The target was the DUF1090 domain-containing protein from Enterobacterales.

Target sequence: MKKIILLTSLLMVLGSAQAAEPATGCSAKRAEVVEQIKYADAHGNSSQKAGLEKALKEIDQHCTNEGLLADRQQRVSEKQAKVAEREADLREAQASGNSKKIAKQQKKLDSANEELKDAQAQLSK

Starting antibody Fv, numbered sequentially along each chain: VH: QVQLVQSGAEVKKPGASVKVSCKASGYNFNLYDIHWVRQAPGQGLEWMGVIDPELVTAKYNEKFRGKATMTSDTSASTAYMELSSLRSDDTAVYYCARESETYDHLLYWGQGTTVTVSS VL: DIVMTQSPSTLSASVGDRVTITCKASQDIDDELAWYQQKPGKAPKLLISDDKKPQSGVPSRFSGSGSGTEFTLTISSLQPDDFATYFCQQGVSLPYTFGQGTKLEIK

Predicted starting complex, target first:
Amino acid sequence: MKKIILLTSLLMVLGSAQAAEPATGCSAKRAEVVEQIKYADAHGNSSQKAGLEKALKEIDQHCTNEGLLADRQQRVSEKQAKVAEREADLREAQASGNSKKIAKQQKKLDSANEELKDAQAQLSK
Amino acid sequence: QVQLVQSGAEVKKPGASVKVSCKASGYNFNLYDIHWVRQAPGQGLEWMGVIDPELVTAKYNEKFRGKATMTSDTSASTAYMELSSLRSDDTAVYYCARESETYDHLLYWGQGTTVTVSS
Amino acid sequence: DIVMTQSPSTLSASVGDRVTITCKASQDIDDELAWYQQKPGKAPKLLISDDKKPQSGVPSRFSGSGSGTEFTLTISSLQPDDFATYFCQQGVSLPYTFGQGTKLEIK
């Protein structure tokens, strides 16, 4: 089962944007929540808006780039462990000589490697 | 050990709202999505949606779009689901759940929160 | 949405019986299927995931089989603790969907 990862980059700065760098880390997280607040407000969803405003306050009070990086590094470590498990499963299937089992385990390993790649990509965002 | 503890039962009138909480412990709350599943009396299970607590983003089953709002509070390690404009057919047990470490289905479940909507 | 159809809806059996519950998906879900057990007043409990082995703490008498669109849960020798409702669930695409359930009752 795939982890739901919503890669929502900060939309382009409106108006006469200068060569500002895209936000990363806690700043990017904050910007995304601000955009979600704007959306909830525009659609009259006061419950979602209130929840997002609390999340924004939590980010302002507690998010650090070091802590966010540590969380993302832990996720990479967990995905690396999943890849190792799938590699072992593939070796077992290969030892069986059953071509259907081998293809199945190769597909699962490929999927785990994509999850690892995605987790690694989050380290710089 | 991973544990999800939900808020207590609620009795509400039609038109009201309710906010169910799901407090997580035993793991890094930021790393795993929280799913919400409902079960109407004598009925099967329905997946309602999921929130990613790191990105503070939710995806909803279309059936519950506009009915349910999923949020989280990382500092309290707690996910929330608010149900708005309650009707009698919103009467159900609402569960939160987390995927396994390998993301192989819903392994950890809260005890459920019974929401009863009656006039 | 992927429709999951379980059969039978109710199954009466005796302690010691071998029972089989079937789950059909409306489209190919490869092996992305889970089985859950639910007792009255309790949350569902994950029994078997897509590797078809019982989860930690689940008795070995539970086993899964199948791929593609048809899957089975087998209880090899029914015990008193096994009388419950069983659900399958596909995990390949959102929204995740469950079968309607199979209630396993004492004969």
């Amino acid at each position: 089962m795939k982890k739901i990862i919503l890669l929502t980059s900060l939309l382009m700065v409106l108006g006469s944007a200068q060569a500002a760098e895209p936000a990363t880390g806690c700043s990017a997280k904050r910007a995304e929540v601000v955009e979600q607040i704007k959306y909830a407000d525009a659609h009259g969803n006061s419950s979602q808006k209130a929840g997002l405003e609390k999340a924004l306050k939590e980010i302002d009070q507690h998010c650090t780039n070091e802590g966010l990086l540590a969380d993302r590094q832990q996720r990479v470590s967990e995905k690396q462990a999943k890849v190792a498990e799938r590699e072992a499963d593939l070796r077992e299937a290969q030892a069986s000589g059953n071509s259907k089992k081998i293809a199945k385990q190769q597909k699962k390993l490929d999927s785990a490697n994509e999850e690892l790649k995605d987790a690694q990509a989050q380290l710089s965002k | 050990q991973v544990q999800l503890v939900q808020s207590g039962a609620e009795v509400k009138k039609p038109g009201a709202s309710v906010k169910v909480s799901c407090k997580a412990s035993g793991y890094n709350f930021n790393l795993y999505d929280i799913h919400w599943v409902r079960q109407a009396p004598g009925q099967g299970l329905e997946w309602m949606g999921v929130i990613d607590p790191e990105l503070v983003t939710a995806k909803y089953n279309e059936k519950f779009r506009g009915k349910a709002t999923m949020t989280s509070d990382t500092s309290a390690s707690t996910a929330y689901m608010e149900l708005s404009s309650l009707r009698s057919d919103d009467t159900a047990v609402y569960y939160c759940a987390r995927e396994s470490e390998t993301y192989d289905h819903l392994l950890y479940w809260g005890q459920g929160t019974t929401v009863t909507v009656s006039s | 949405d992927i429709v999951m159809t379980q059969s039978p809806s109710t199954l009466s059996a005796s302690v010691g019986d071998r029972v089989t519950i079937t789950c059909k998906a409306s489209q190919d879900i490869d092996d992305e299927l889970a089985w859950y057990q639910q007792k009255p007043g309790k949350a569902p409990k994950l029994l078997i995931s897509d590797d078809k082995k019982p989860q930690s703490g689940v008795p070995s008498r539970f086993s899964g089989s199948g791929s593609g669109t048809e899957f089975t849960l087998t209880i090899s020798s029914l015990q008193p603790d096994d009388f419950a409702t069983y659900f399958c669930q596909q995990g390949v695409s959102l929204p995740y969907t469950f079968g309607q359930g199979t209630k396993l009752e004492i004969k």

All structures and changes in binding described here were computational predictions, and none was confirmed by measurement.

## Trial 1: heavy-chain L55R

Heavy-chain Leu55, in CDR-H2, only grazed target Gln36. With L55R, the design ranked far better than the start and became the incumbent, the basis for further edits. Arg55 formed a salt bridge with target Glu32 and a backbone hydrogen bond to Gln36, while heavy-chain Ser75 gained a hydrogen bond to target Glu58. A long, charged side chain probably suited this polar surface better than leucine.

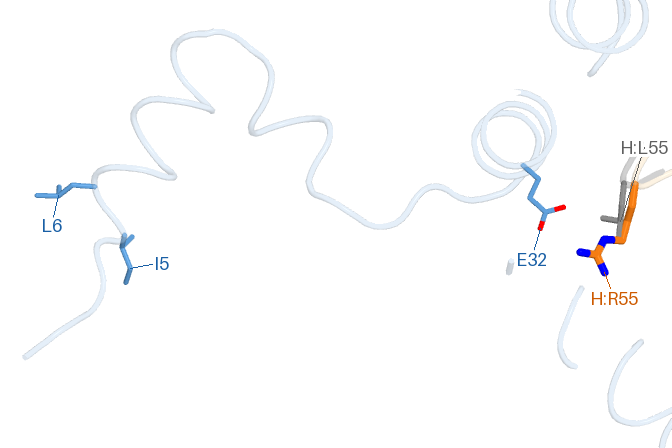
Heavy-chain L55R near target Ile5, Leu6 and Glu32, with the old side chain gray, the new one orange and target residues blue. Here and below, any dashes link polar atoms that lie close in one sampled model; the description keeps to bonds found in a majority of the models.

## Trial 2: heavy-chain L31I

In CDR-H1, L31I replaced a leucine lying against target Asp71, Gln74 and Arg75. The variant ranked better and was carried forward. Isoleucine kept those contacts and added a backbone hydrogen bond to Arg75, although the recently gained links to target Glu32 and Glu58 disappeared. Carrying its bulk nearer the backbone may have improved the fit.

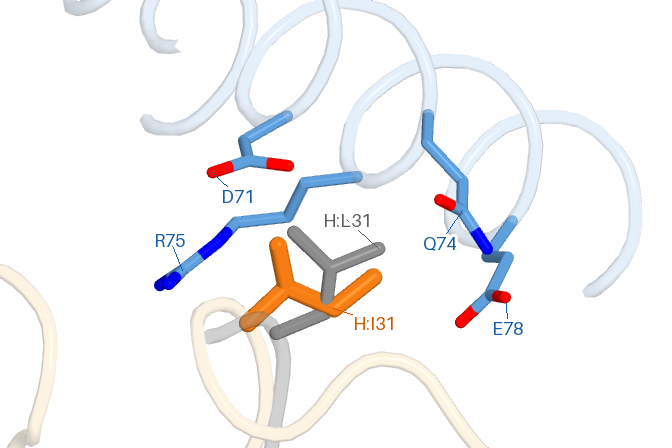
Heavy-chain L31I beside target Asp71, Gln74, Arg75 and Glu78.

## Trial 3: heavy-chain E101Q

Heavy-chain Glu101, in CDR-H3, made only marginal contact with target Lys82. E101Q ranked better, giving a new incumbent. Glutamine lightly touched target Glu78, Ala81 and Lys82, and heavy-chain Tyr103 gained a hydrogen bond to target Asp89. Removing a negative charge near Glu78 plausibly relieved repulsion without adding bulk.

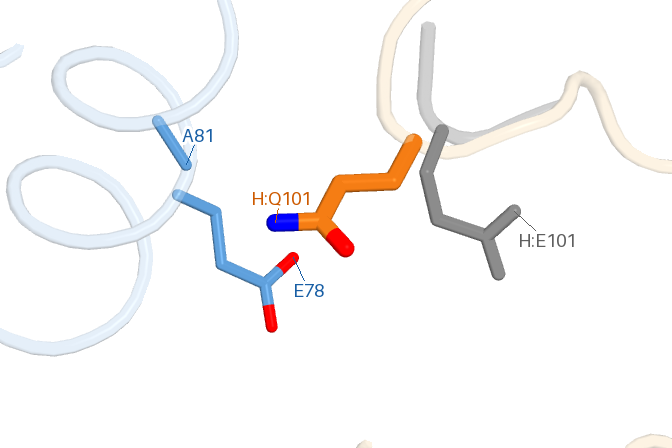
Heavy-chain E101Q near target Glu78 and Ala81.

## Trial 4: heavy-chain Q101W

Q101W put tryptophan where that glutamine had brushed target Glu78, Ala81 and Lys82. It ranked worse, so Gln101 stayed. The ring rested against target Ala81, Lys82 and Glu85, but neighboring contacts shifted, and heavy-chain Thr102 and Tyr103 lost their hydrogen bonds to target Arg86. Accommodating the ring may have cost more than the new contacts returned.

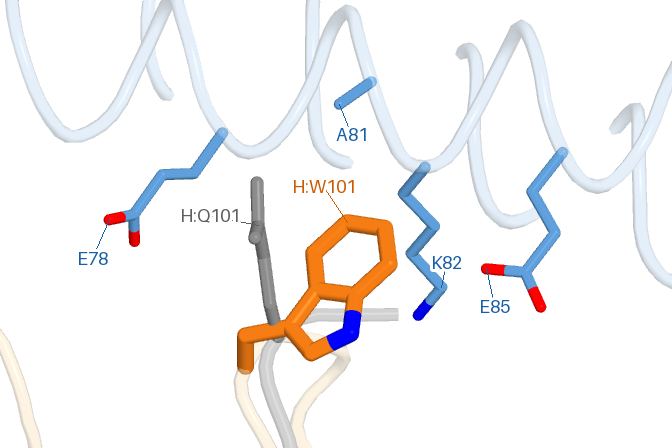
Heavy-chain Q101W with target Glu78, Ala81, Lys82 and Glu85.

## Trial 5: heavy-chain D52Q

D52Q replaced a CDR-H2 aspartate that formed a salt bridge with target Arg75. The result ranked worse than the incumbent and was dropped. Glutamine merely skimmed target Ile4, and heavy-chain Asn30 lost its backbone hydrogen bond to Arg75. The aspartate's charge probably helped hold that arginine in place.

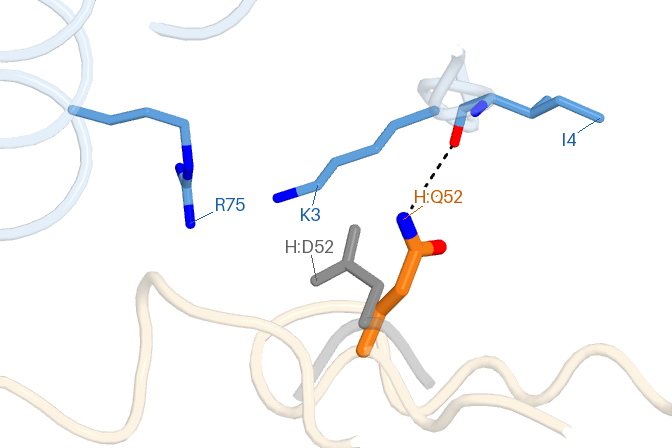
Heavy-chain D52Q near target Lys3, Ile4 and Arg75.

## Trial 6: heavy-chain I31N

Heavy-chain Ile31, which sat against target Asp71, Gln74 and Arg75, was changed to asparagine. The ranking was essentially unchanged, and isoleucine remained. Asn31 hydrogen-bonded to the backbone of Asp71 and to Arg75, against which it also packed. These polar contacts apparently compensated for reduced packing.

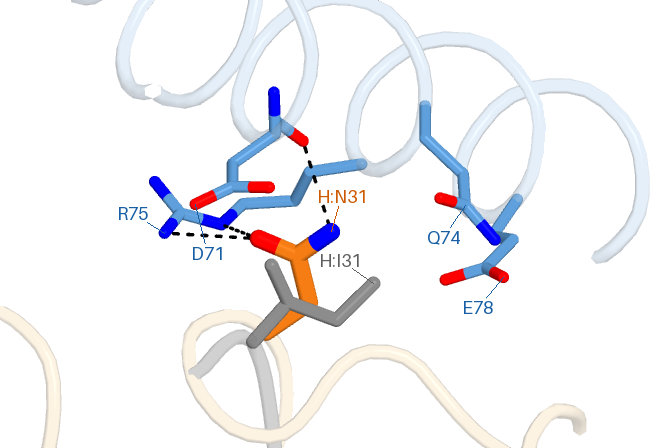
Heavy-chain I31N beside target Asp71, Gln74, Arg75 and Glu78.

## Trial 7: heavy-chain I31V

I31V shortened the same side chain facing target Asp71, Gln74 and Arg75. This variant ranked about level with the incumbent and was not adopted. Valine preserved the packing and made a backbone hydrogen bond to Arg75, whose salt bridge with heavy-chain Glu54 gave way to one with heavy-chain Asp33. Isoleucine's extra carbon seemed dispensable.

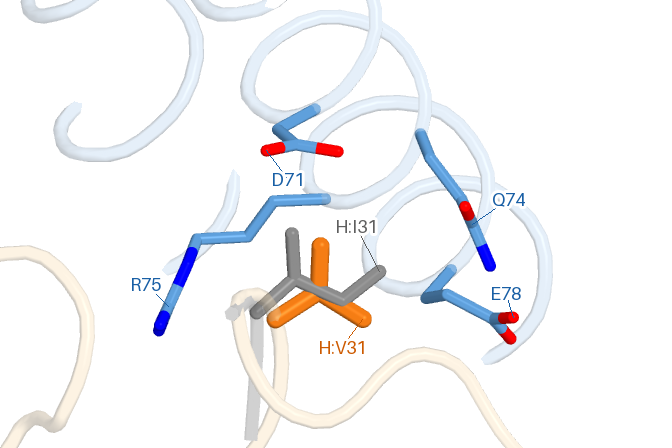
Heavy-chain I31V beside target Asp71, Gln74, Arg75 and Glu78.

## Trial 8: heavy-chain I31R

I31R placed arginine where isoleucine met target Asp71, Gln74 and Arg75. The design ranked far worse and was discarded. Arg31 could not be positioned reliably, so its contacts offered no explanation. Excess length and repulsion from Arg75 were both possible causes.

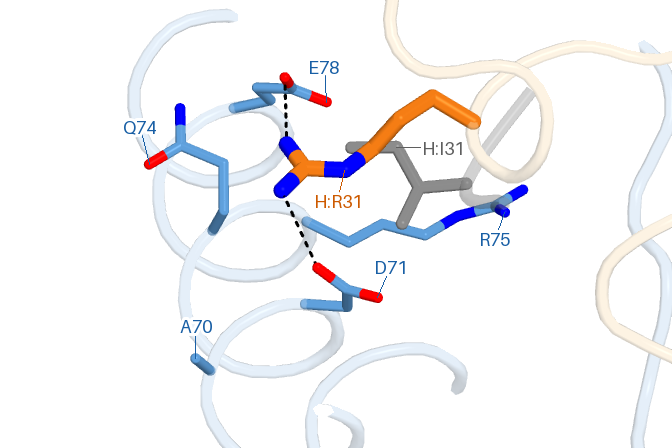
Heavy-chain I31R with target Ala70, Asp71, Gln74, Arg75 and Glu78.

## Trial 9: heavy-chain T102I

In CDR-H3, Thr102 touched target Glu85 and made a backbone hydrogen bond to target Arg86. T102I left the ranking about the same and was not kept. Isoleucine retained both contacts and reached target Lys82, but heavy-chain Asn30 and Tyr103 lost hydrogen bonds, perhaps offsetting the added packing.

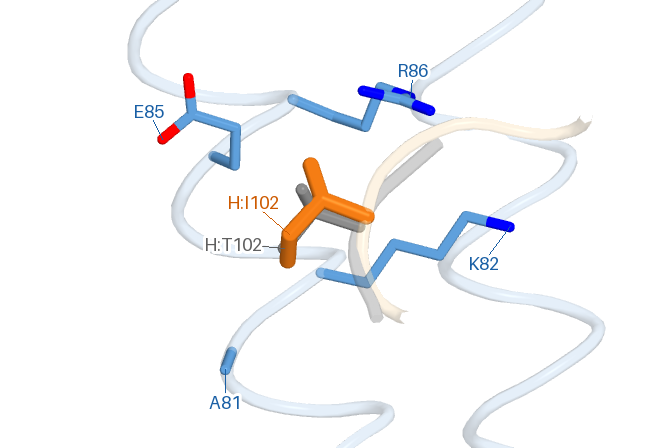
Heavy-chain T102I near target Ala81, Lys82, Glu85 and Arg86.

## Trial 10: heavy-chain I31F

I31F substituted an aromatic ring for the isoleucine against target Asp71, Gln74 and Arg75. It ranked far worse, leaving the incumbent in place. Phenylalanine extended the packing to target Glu78, yet heavy-chain Asn28 lost its hydrogen bond to Gln74, and heavy-chain Asn30 its hold on Asp71. Together with the arginine result, this suggested little room for a large side chain.

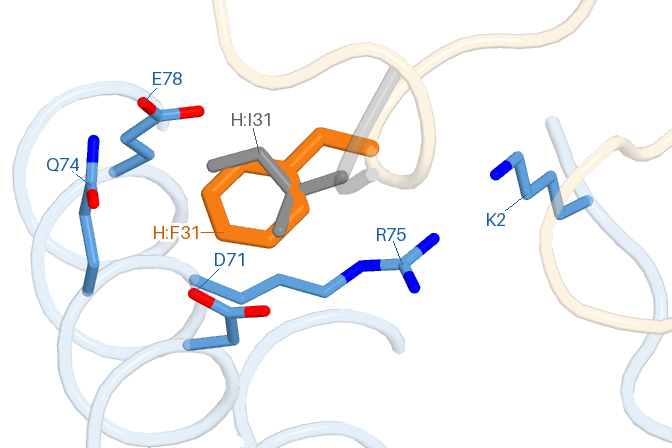
Heavy-chain I31F with target Lys2, Asp71, Gln74, Arg75 and Glu78.

## Trial 11: heavy-chain Y32R and light-chain D50W

Heavy-chain Y32R replaced a CDR-H1 tyrosine that packed against and hydrogen-bonded to target Glu78, while light-chain D50W replaced a CDR-L2 aspartate salt-bridged to target Lys108. Together they ranked on a par with the incumbent, and neither was retained. Arg32 formed a salt bridge with Glu78, whereas Trp50 scarcely reached Lys108. A gain may have balanced a loss, but neither edit was tested alone.

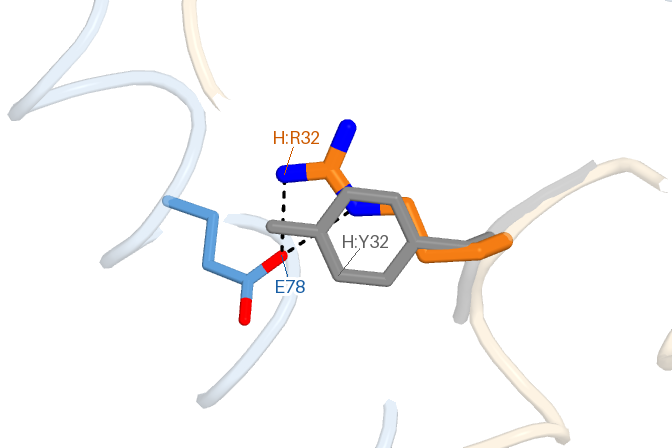
Heavy-chain Y32R beside target Glu78.

## Trial 12: heavy-chain E54I

Glu54, in CDR-H2, lay against target Leu68 and formed salt bridges with target Arg72 and Arg75. The E54I variant ranked worse and was set aside. Isoleucine packed against target Asp71 and Arg75 and made a backbone hydrogen bond to target Lys29, while heavy-chain Arg55 and Val56 rearranged their contacts. These changes probably could not replace the lost charge pairing.

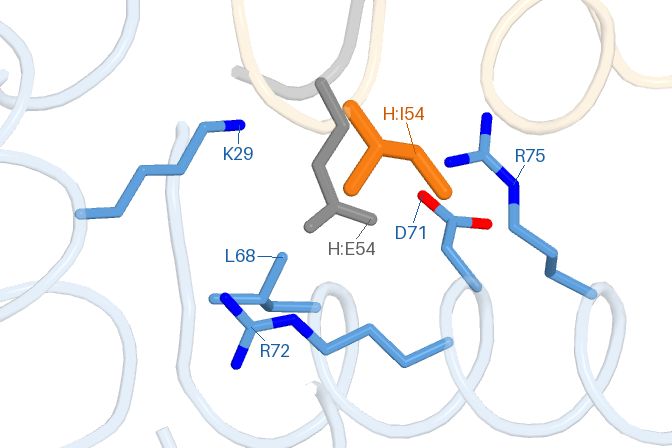
Heavy-chain E54I with target Lys29, Leu68, Asp71, Arg72 and Arg75.

## Trial 13: heavy-chain T57S

T57S trimmed a CDR-H2 threonine in glancing contact with target Gln36. The ranking hardly moved, and threonine stayed. Serine touched Gln36 just as lightly, suggesting that the methyl group mattered little, although heavy-chain Asn30 and Tyr103 lost hydrogen bonds elsewhere.

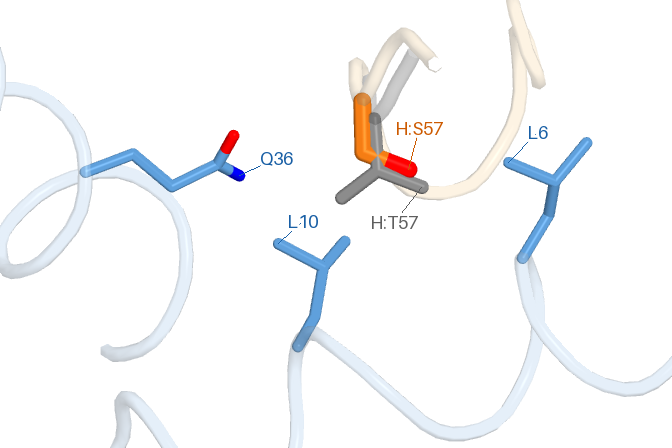
Heavy-chain T57S near target Leu6, Leu10 and Gln36.

## Trial 14: light-chain E32D

Light-chain Glu32, in CDR-L1, packed against target Lys108 and formed a salt bridge with it. E32D ranked much like the incumbent and was not carried forward. The shorter aspartate lost the bridge and kept only faint contact. Light-chain Asp50, which also paired with Lys108, may have cushioned the loss.

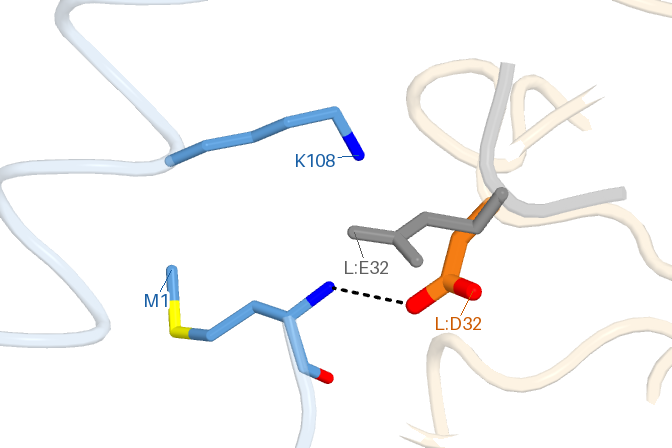
Light-chain E32D near target Met1 and Lys108.

## Trial 15: light-chain D31Q

D31Q neutralized a CDR-L1 aspartate that lay against target Lys104 in a salt bridge. No clear change in ranking followed, and the incumbent stood. Glutamine kept the packing without the bridge, implying that this charge pair contributed little by itself.

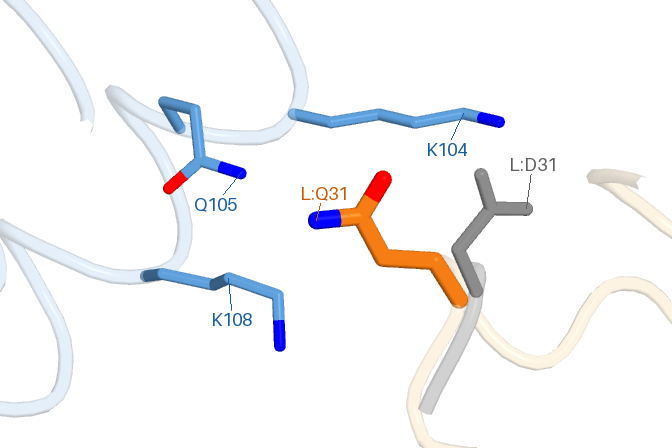
Light-chain D31Q near target Lys104, Gln105 and Lys108.

## Trial 16: heavy-chain P53I and T102F

P53I replaced a CDR-H2 proline with no persistent target contact, and T102F replaced the CDR-H3 threonine that touched target Glu85 and made a backbone hydrogen bond to target Arg86. The pair ranked better and became the incumbent. Phe102 spread across target Ala81, Lys82 and Glu85 and kept the backbone bond, although heavy-chain Tyr103 lost its hydrogen bond to target Asp89. Ile53 likewise made no lasting contact. Broader packing at 102 or an altered loop shape at 53 could have helped, but the trial did not separate them.

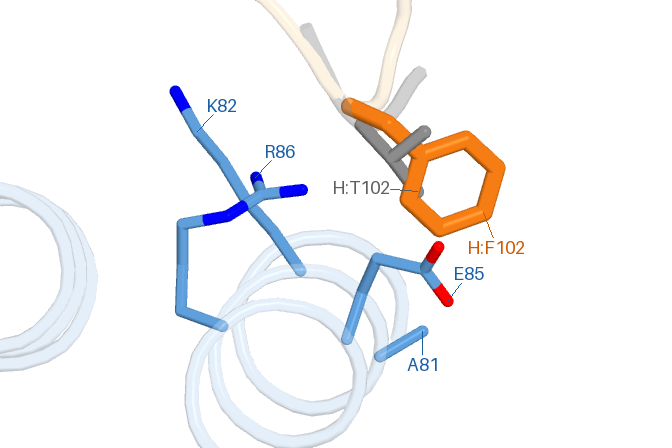
Heavy-chain T102F with target Ala81, Lys82, Glu85 and Arg86.

## What the predictions favored

The best design carried heavy-chain L31I, P53I, L55R, E101Q and T102F. It ranked far better than the start, and its interface was predicted with confidence.

Final sequence: VH: QVQLVQSGAEVKKPGASVKVSCKASGYNFNIYDIHWVRQAPGQGLEWMGVIDIERVTAKYNEKFRGKATMTSDTSASTAYMELSSLRSDDTAVYYCARESQFYDHLLYWGQGTTVTVSS VL: DIVMTQSPSTLSASVGDRVTITCKASQDIDDELAWYQQKPGKAPKLLISDDKKPQSGVPSRFSGSGSGTEFTLTISSLQPDDFATYFCQQGVSLPYTFGQGTKLEIK

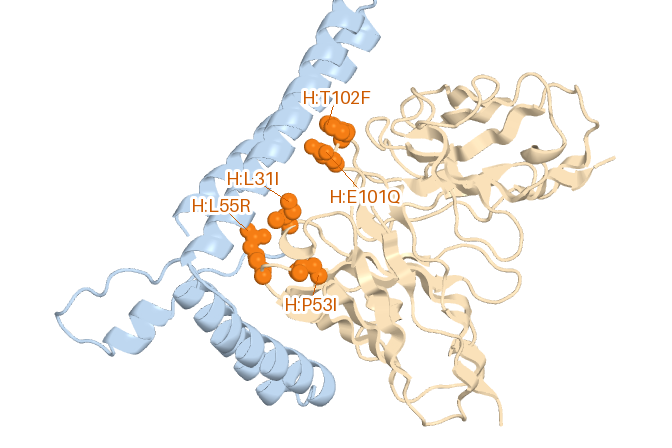
The final complex, with the target pale blue, the binder pale orange and side chains that differ from the start as orange spheres.

The modelled interface centered on the target helix spanning Asp71 to Arg86. Against it, the predictions favored a compact residue at heavy-chain 31, whether isoleucine, valine or asparagine, flanked by hydrogen bonds from heavy-chain Asn28, Asn30 and Tyr32. In CDR-H2 they favored acids at 52 and 54, facing the target's Arg72 and Arg75 patch, and arginine over leucine at 55, although its initial salt bridge did not persist. In CDR-H3 they favored neutral glutamine at 101, while phenylalanine at 102 was supported only together with heavy-chain Ile53.

Heavy-chain framework residues, left unedited, extended the interface along target Ser47 to Glu58. Acidic light-chain residues at 30, 31, 32, 50 and 51 met target Lys104, Lys107 and Lys108, where losing a single salt bridge was tolerated. The changes to avoid were large side chains at heavy-chain 31, tryptophan or a negative charge at heavy-chain 101, and removal of the acids at heavy-chain 52 and 54. Extra packing was a poor guide to predicted binding when it displaced the surrounding polar contacts.